# Side-chain variants of a minibinder against UPF0246 protein GN242_17910

The target is UPF0246 protein GN242_17910.

Target sequence: MLLVISPAKTLDFESPLATQRYTQPALLEESQKLIAVARKLSPAEIGSLMHISDKLAELNAQRFNDWQPDFTPDNARQAILAFKGDVYTGLQAETFNEKEFEFAQQHLRMLSGLYGLLRPLDLMQAYRLEMGIKLANPAGKDLYSFWGDKLTHALNDALAAQGDAVLINLASDEYFKAVKPKLLQGDIIKPVFLDEKNGKFKVISFYAKKARGLMSRFIIENQLTKPEQLKQFDVDGYFFDAESSAGNELVFKRHE

Starting binder sequence: SPNDKINAFMKKHGLTLAHKKKAKRELYEVYKEKSKLSADKFYDRMLSVAGSLLGLKPDDTIEIVLLYVDLFEDHAEDTESFLDQQ

Computed backbone of the complex, before any changes:
Amino acid sequence: MLLVISPAKTLDFESPLATQRYTQPALLEESQKLIAVARKLSPAEIGSLMHISDKLAELNAQRFNDWQPDFTPDNARQAILAFKGDVYTGLQAETFNEKEFEFAQQHLRMLSGLYGLLRPLDLMQAYRLEMGIKLANPAGKDLYSFWGDKLTHALNDALAAQGDAVLINLASDEYFKAVKPKLLQGDIIKPVFLDEKNGKFKVISFYAKKARGLMSRFIIENQLTKPEQLKQFDVDGYFFDAESSAGNELVFKRHE
Amino acid sequence: SPNDKINAFMKKHGLTLAHKKKAKRELYEVYKEKSKLSADKFYDRMLSVAGSLLGLKPDDTIEIVLLYVDLFEDHAEDTESFLDQQ
Repeated sequence: MLLVISPAKTLDFESPLATQRYTQPALLEESQKLIAVARKLSPAEIGSLMHISDKLAELNAQRFNDWQPDFTPDNARQAILAFKGDVYTGLQAETFNEKEFEFAQQHLRMLSGLYGLLRPLDLMQAYRLEMGIKLANPAGKDLYSFWGDKLTHALNDALAAQGDAVLINLASDEYFKAVKPKLLQGDIIKPVFLDEKNGKFKVISFYAKKARGLMSRFIIENQLTKPEQLKQFDVDGYFFDAESSAGNELVFKRHE
Repeated sequence: SPNDKINAFMKKHGLTLAHKKKAKRELYEVYKEKSKLSADKFYDRMLSVAGSLLGLKPDDTIEIVLLYVDLFEDHAEDTESFLDQQ
């Protein structure tokens, strides 16, 4: 059973490392092509492209210029420990033991606009390049055109290597749009997290992001291999609601 | 962009630029404490502040809080300069 999550906009390169193990990103040659394109942008063009402040545009221009593909622990950090944000608050990868890191390395994948598809222990350098931005490149008008079928093929290779055909989609729609479901050689299961507010169950983005992290942790901690086992998720007050669930969509609810 | 969606929301509900600026500042004061609060406490404070400032129906208050959270997350690495620009 393979699971995918989104990256984060906030990064942590300062905290102590929970592991000294690392690997190299599989799609670095593609990342180099994107860096070459991004380096041609002025800070003003980056700011307009990403809808960010002048200071963040300058920071990211510097990041693109400093980017080097020769990753070591001195100039890069494992992706699962570098991303900070609500998903990663739920995941709490800094608390993983060696078995949990090993299981996550085999079964967790992280989507990225710059790196494409990362394993937890893949070294990465700091960046901001959201999958949904319209960065023109030799393959087309945006990153979806750039990645094309490449992320789906990489996911298919990972599914084949683990000997099953199940993908748990815990990523945002922006990032999962880079995956081609018709080309994916497996079933796609989508957990959905609803919170009760004012007598109604709805997606509240802040809670849903953390819940995706909590579900990812639940799968890793318990080394779950079958999608039916996800129905046992009861972390942080969530419960499985069979009545709202349909097909490959598993609905989890939390009362106010 | 989250800022464009906030502008559309303010127009839809007859809210002024003064409402927008005050909401941004006061919601950011809560957002700064996000890492020190439980998720439920953070969200409850965000809703309480927005409801007090804007006087909207509960579902509309939820919508605008989520838009401001999206806005602050877009600028998480430089929120102080971002506040001064708006």

All structures and binding outcomes described here are computed predictions of interface quality, and none has been checked by experiment.

## Helix 4 and the C-terminal segment

The first variant carries Glu73Pro, in helix 4 of the binder. In the starting design, which serves as the reference until a variant outperforms it, Glu73 forms a salt bridge with target Lys209 and lies near the like charge of target Asp86. The variant underperforms in silico, and Glu73 stays. The proline version cannot be placed on the target with confidence. Proline removes the charge and lacks the backbone NH used in helical hydrogen bonding, and either loss could be responsible.

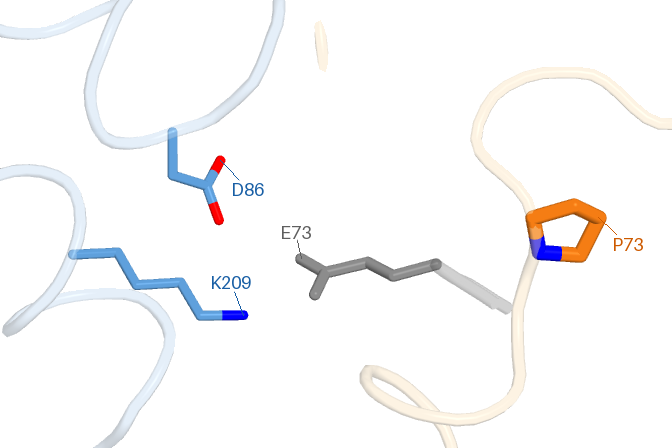
Glu73Pro is overlaid on the reference pose near target Asp86 and Lys209, with the old side chain in gray, the new one in orange and target residues in blue. These views use one predicted model apiece and draw its polar contacts as dashes; only those that persist from model to model count as bonds in the text.

Leu66Gln, also in helix 4, replaces a leucine that rests against target Ile204. The predicted effect is positive, and this variant becomes the reference. Gln66 lies against target Ser205 and Phe206. Helix 3 contacts also shift: binder Tyr43 gains a hydrogen bond to target Asp86, while binder Ala39 and Asp40 lose theirs to target Tyr207. A polar amide may suit the surroundings of Ser205 better than leucine does, although the wider rearrangement makes the cause hard to assign.

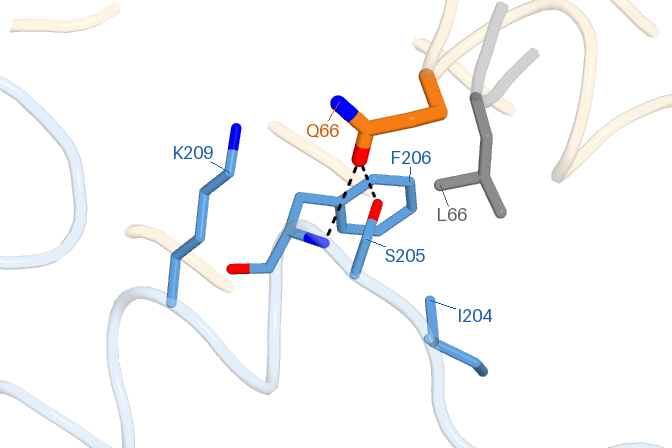
Leu66Gln is shown with target Ile204, Ser205, Phe206 and Lys209.

Glu73Lys reverses the charge at binder position 73, where the glutamate of the new reference remains close to target Asp86 but no longer bridges to Lys209. This variant is predicted to bind far more weakly and is set aside. No reliable binding mode emerges. Although a lysine might be expected to pair with Asp86, the target also presents Lys209 nearby. The results with proline and lysine together suggest that a negative charge is useful here even without a steady salt bridge.

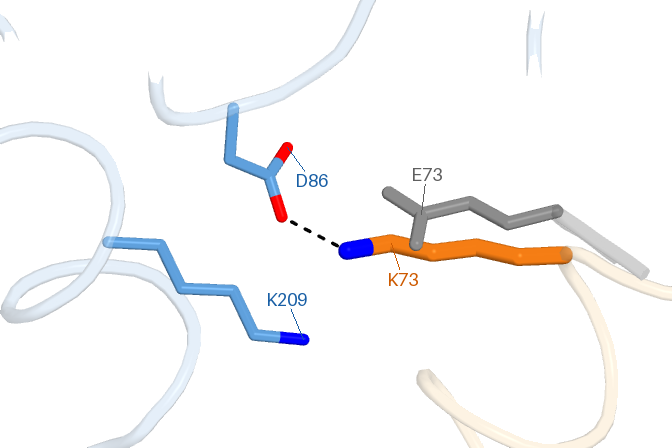
Glu73Lys is shown with target Asp86 and Lys209.

In the loop after helix 4, Asp78Gln replaces an aspartate that hydrogen-bonds to target Ser53, lies against Lys55 and Leu56, and forms a salt bridge with Lys55. The predicted effect is strongly negative, so Asp78 is retained. The variant's position on the target is uncertain. Glutamine can still form hydrogen bonds, but it is longer and neutral, which points to the charge near Lys55 as a likely requirement.

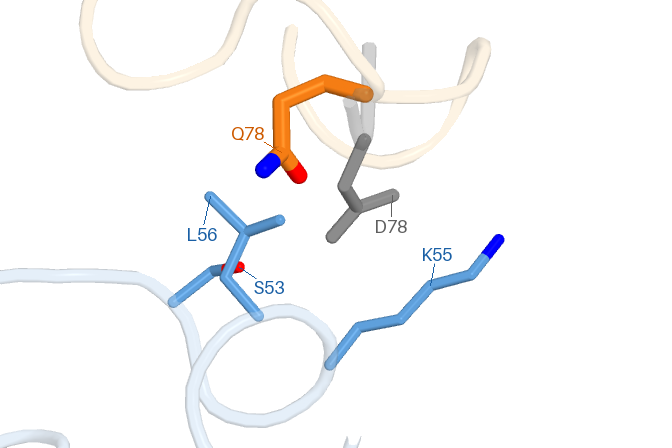
Asp78Gln is overlaid on the reference pose beside target Ser53, Lys55 and Leu56.

Gln85Arg alters a helix 5 residue that only grazes target Ser53. The swap is predicted to be harmless but offers no gain, and it is not carried forward. Arginine makes the same marginal contact, while elsewhere binder Asp44 gains a hydrogen bond to target Tyr207. Position 85 is probably too peripheral for the added charge to matter.

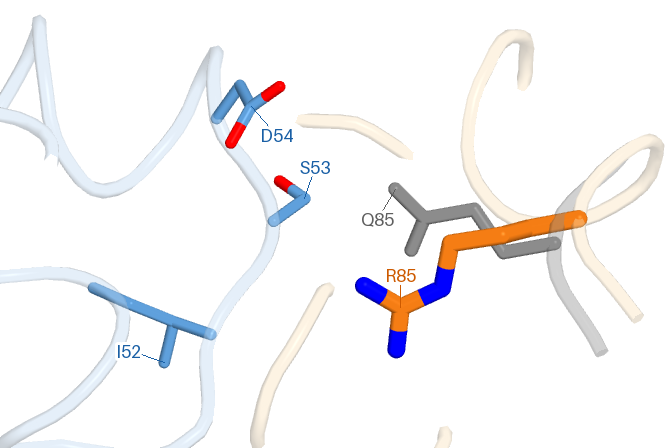
Gln85Arg is shown with target Ile52, Ser53 and Asp54.

## The acidic loop and its flanks

Glu77Trp puts a large aromatic ring in the loop between helices 4 and 5, where the glutamate contacts target Leu59 and pairs with Arg63. The variant underperforms by a wide margin in silico and is dropped. It yields no trustworthy complex from which to read new contacts. Any hydrophobic gain near Leu59 presumably fails to make up for the lost salt bridge and the added bulk.

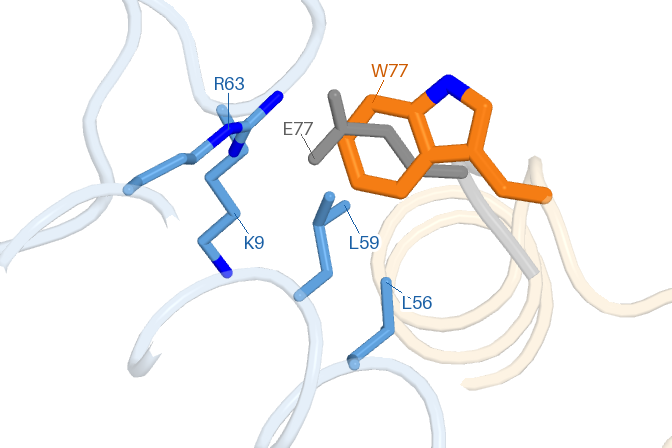
Glu77Trp is shown with target Lys9, Leu56, Leu59 and Arg63.

Asp74Glu lengthens an acidic side chain near the end of helix 4 by one methylene group. The aspartate forms salt bridges with target Lys9 and Arg128, along with a backbone hydrogen bond to Arg128. The swap is predicted to be very harmful, and the reference keeps Asp74. The prediction does not settle on a bound arrangement. Because the charge is unchanged, geometry is the likely issue: the two basic partners may need the carboxylate at the shorter reach of aspartate.

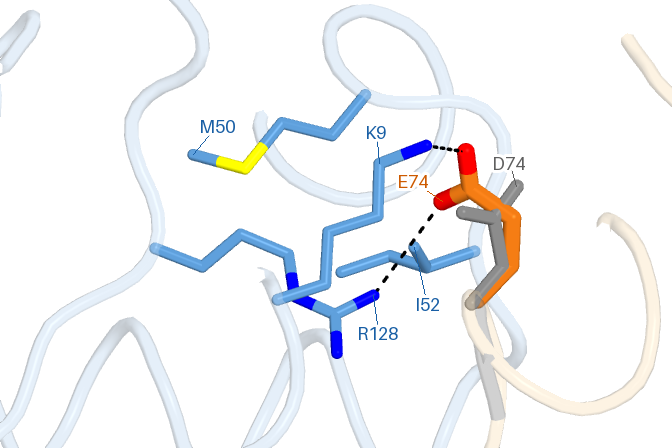
Asp74Glu is shown with target Lys9, Met50, Ile52 and Arg128.

In helix 5, Ser81Val replaces a serine that brushes target Lys55. The variant performs on a par with the reference in silico, and Ser81 stays. Valine makes no lasting contact with the target, which suggests that neither side chain contributes much to the interface.

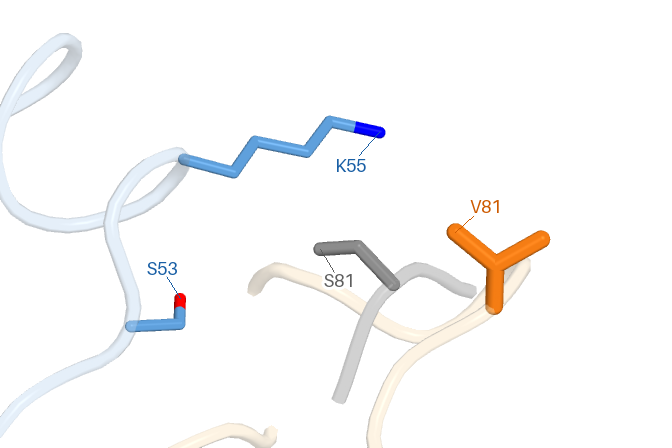
Ser81Val is shown with target Ser53 and Lys55.

Asp78Trp returns to the loop aspartate that engages target Ser53, Lys55 and Leu56. This variant is predicted to bind more weakly and is not adopted. Tryptophan keeps a hydrogen bond to Ser53 but loses the salt bridge and the packing against Lys55 and Leu56. Binder Asp74 also loses its backbone hydrogen bond to target Arg128. Both replacements at position 78 remove the carboxylate, the likely shared cause, though the contacts do not explain why tryptophan costs less than glutamine.

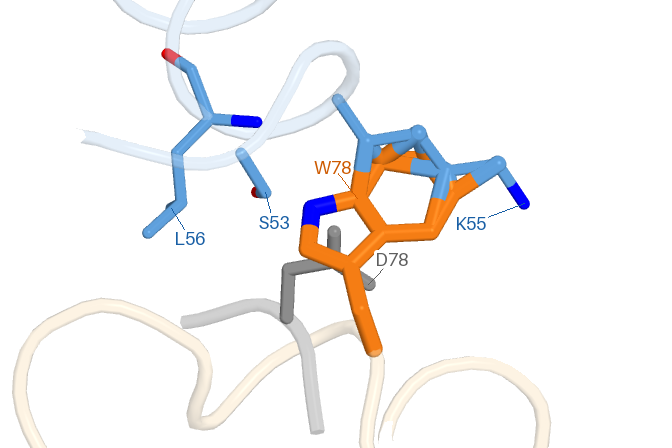
Asp78Trp is shown with target Ser53, Lys55 and Leu56.

Glu77Tyr exchanges the glutamate beside target Leu59 and Arg63 for a ring bearing a hydroxyl group. The predicted effect is negative, leaving the reference unchanged. Here too the binder cannot be positioned reliably. Tyrosine is less damaging than tryptophan, perhaps because it is smaller, but neither ring supplies a negative charge for Arg63.

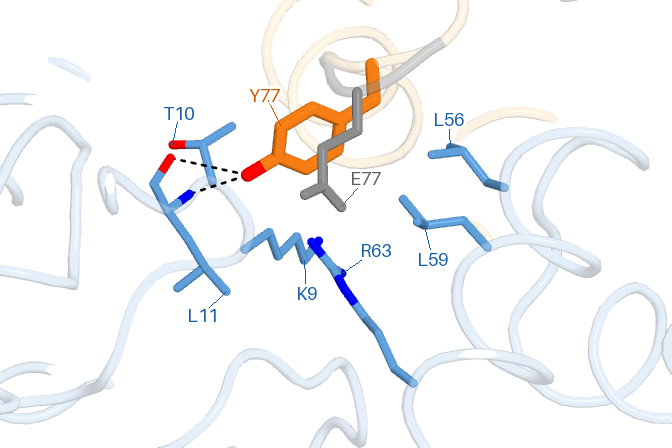
Glu77Tyr is shown with target Lys9, Thr10, Leu11, Leu56, Leu59 and Arg63.

## The target surfaces around Phe206 and Ser53

Tyr43Phe removes a hydroxyl group from binder helix 3. The tyrosine hydrogen-bonds to target Asp86 and sets its ring against Phe206 and Tyr207. The variant is predicted to bind far more tightly and becomes the reference, which now carries Gln66 and Phe43. The new ring keeps both aromatic contacts and adds target Ile204. Binder Lys34, Ala39 and Phe42 all come into contact with target Phe206, while binder Gln66 leaves Phe206 and binder Ile62 leaves Ile204. Without the hydroxyl, helix 3 apparently seats more closely on this hydrophobic patch, and that packing seems to outweigh the lost hydrogen bond.

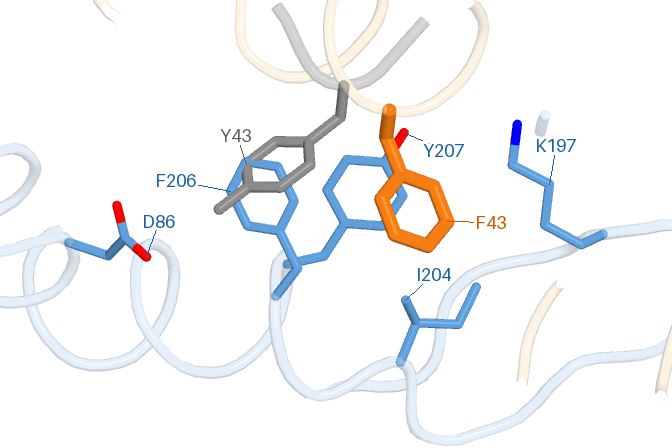
Tyr43Phe is shown with target Asp86, Lys197, Ile204, Phe206 and Tyr207.

Gln85Ser shortens the helix 5 glutamine, which now makes glancing contact with target Ser53 and Asp54. The predicted effect is neutral, and Gln85 is retained. Serine has no persistent partner on the target. Together with the arginine variant, this implies that little depends on the side chain at this position.

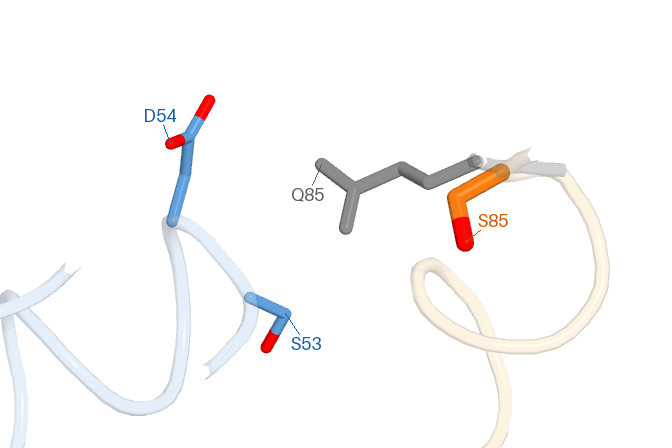
Gln85Ser is shown with target Ser53 and Asp54.

Phe42Leu, in helix 3, replaces a ring that rests on target Phe206 with a branched aliphatic group. The variant underperforms in silico, so Phe42 stays. Leucine still reaches Phe206, but the surrounding contacts change: binder Lys34 loses its contact with that ring, binder Val69 gains one, and binder Gln66 moves its hydrogen bond from the backbone of target Ser205 to that of Phe206. The broad aromatic face of phenylalanine probably fits the target ring better.

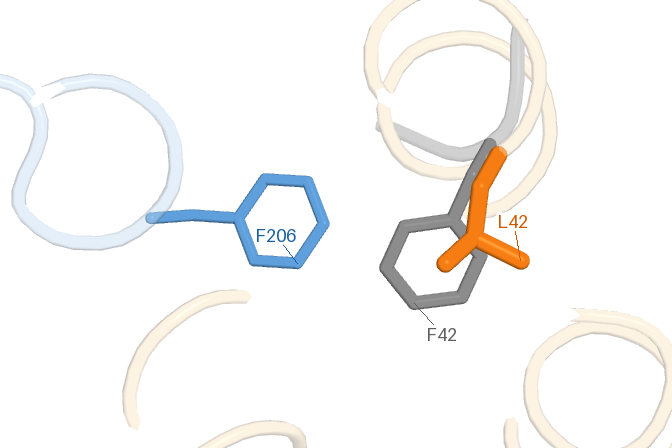
Phe42Leu is shown with target Phe206.

Gln86Phe changes the binder's C-terminal residue, which has no consistent contact with the target. The swap is predicted to be helpful and joins Gln66 and Phe43 in the reference. Phe86 lies against target Ile52 and Ser53. The neighbouring binder Gln85 now contacts Ser53 and hydrogen-bonds to the backbone of target Asp54, and binder Ala76 meets target Thr10. The ring plausibly anchors a loose chain end on the nonpolar side chain of Ile52.

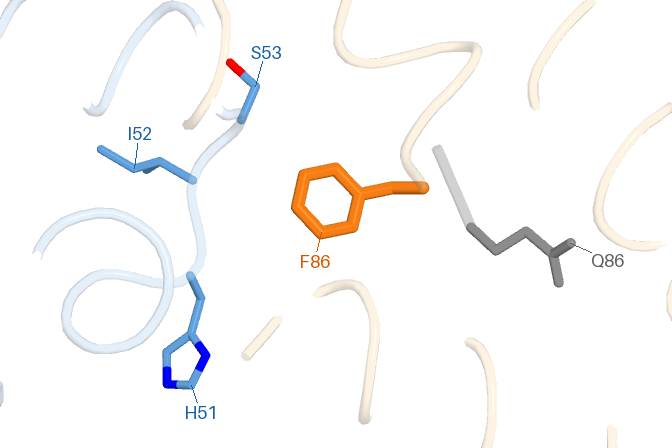
Gln86Phe is shown with target His51, Ile52 and Ser53.

Gln66Asp places a shorter, charged side chain in helix 4, where the glutamine contacts target Ile204 and Ser205 and hydrogen-bonds to the latter. The variant is predicted to bind about as tightly as the reference, which keeps Gln66. Aspartate touches the same two residues and hydrogen-bonds to the backbone of target Ser205 and Phe206, while binder Asp40 regains a hydrogen bond to target Tyr207. Either polar side chain seems able to supply a hydrogen-bond partner that leucine cannot.

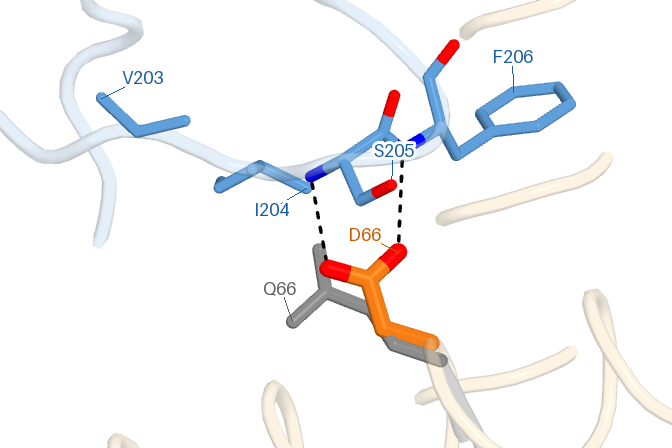
Gln66Asp is shown with target Val203, Ile204, Ser205 and Phe206.

## The interface as a whole

The best design of the series combines Tyr43Phe, Leu66Gln and Gln86Phe. It far outperforms the starting design in silico, and its interface is predicted with confidence.

Final binder sequence: SPNDKINAFMKKHGLTLAHKKKAKRELYEVYKEKSKLSADKFFDRMLSVAGSLLGLKPDDTIEIVQLYVDLFEDHAEDTESFLDQF

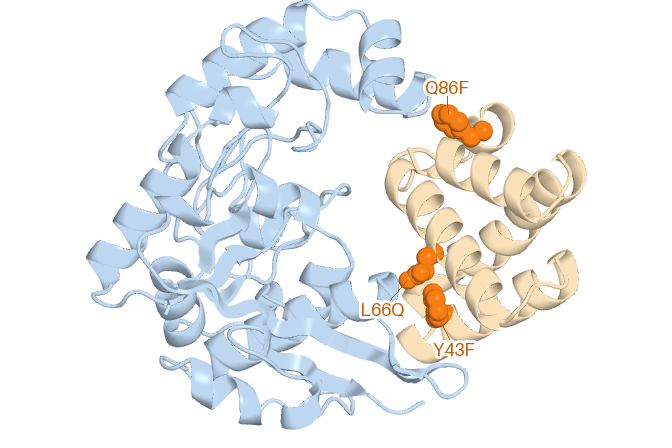
The final complex is shown with the target in pale blue, the binder in pale orange and the side chains that differ from the start as orange spheres.

The predictions favor a binder that covers target Ile204, Phe206 and Tyr207 with nonpolar aromatic rings. Phenylalanine is preferred to leucine at binder position 42 and strongly preferred to tyrosine at 43. At the edge of this patch, position 66 does best with a polar side chain, glutamine or aspartate, that can hydrogen-bond around target Ser205. A phenylalanine at binder position 86 adds a separate hydrophobic contact at target Ile52.

The predictions also favor keeping the acidic cluster that faces the target's basic residues. Binder Asp74 pairs with target Lys9 and Arg128, binder Glu77 pairs with target Arg63, and binder Asp78 lies against target Ser53 and Lys55. Binder Glu73 is preferred to both alternatives tested, despite the nearby target Asp86. The swaps to avoid are proline or lysine at 73, aromatic rings at 77, neutral replacements at 78, and even the conservative lengthening of Asp74 to glutamate. Binder positions 81 and 85 tolerate the swaps tested but show no predicted gain from them.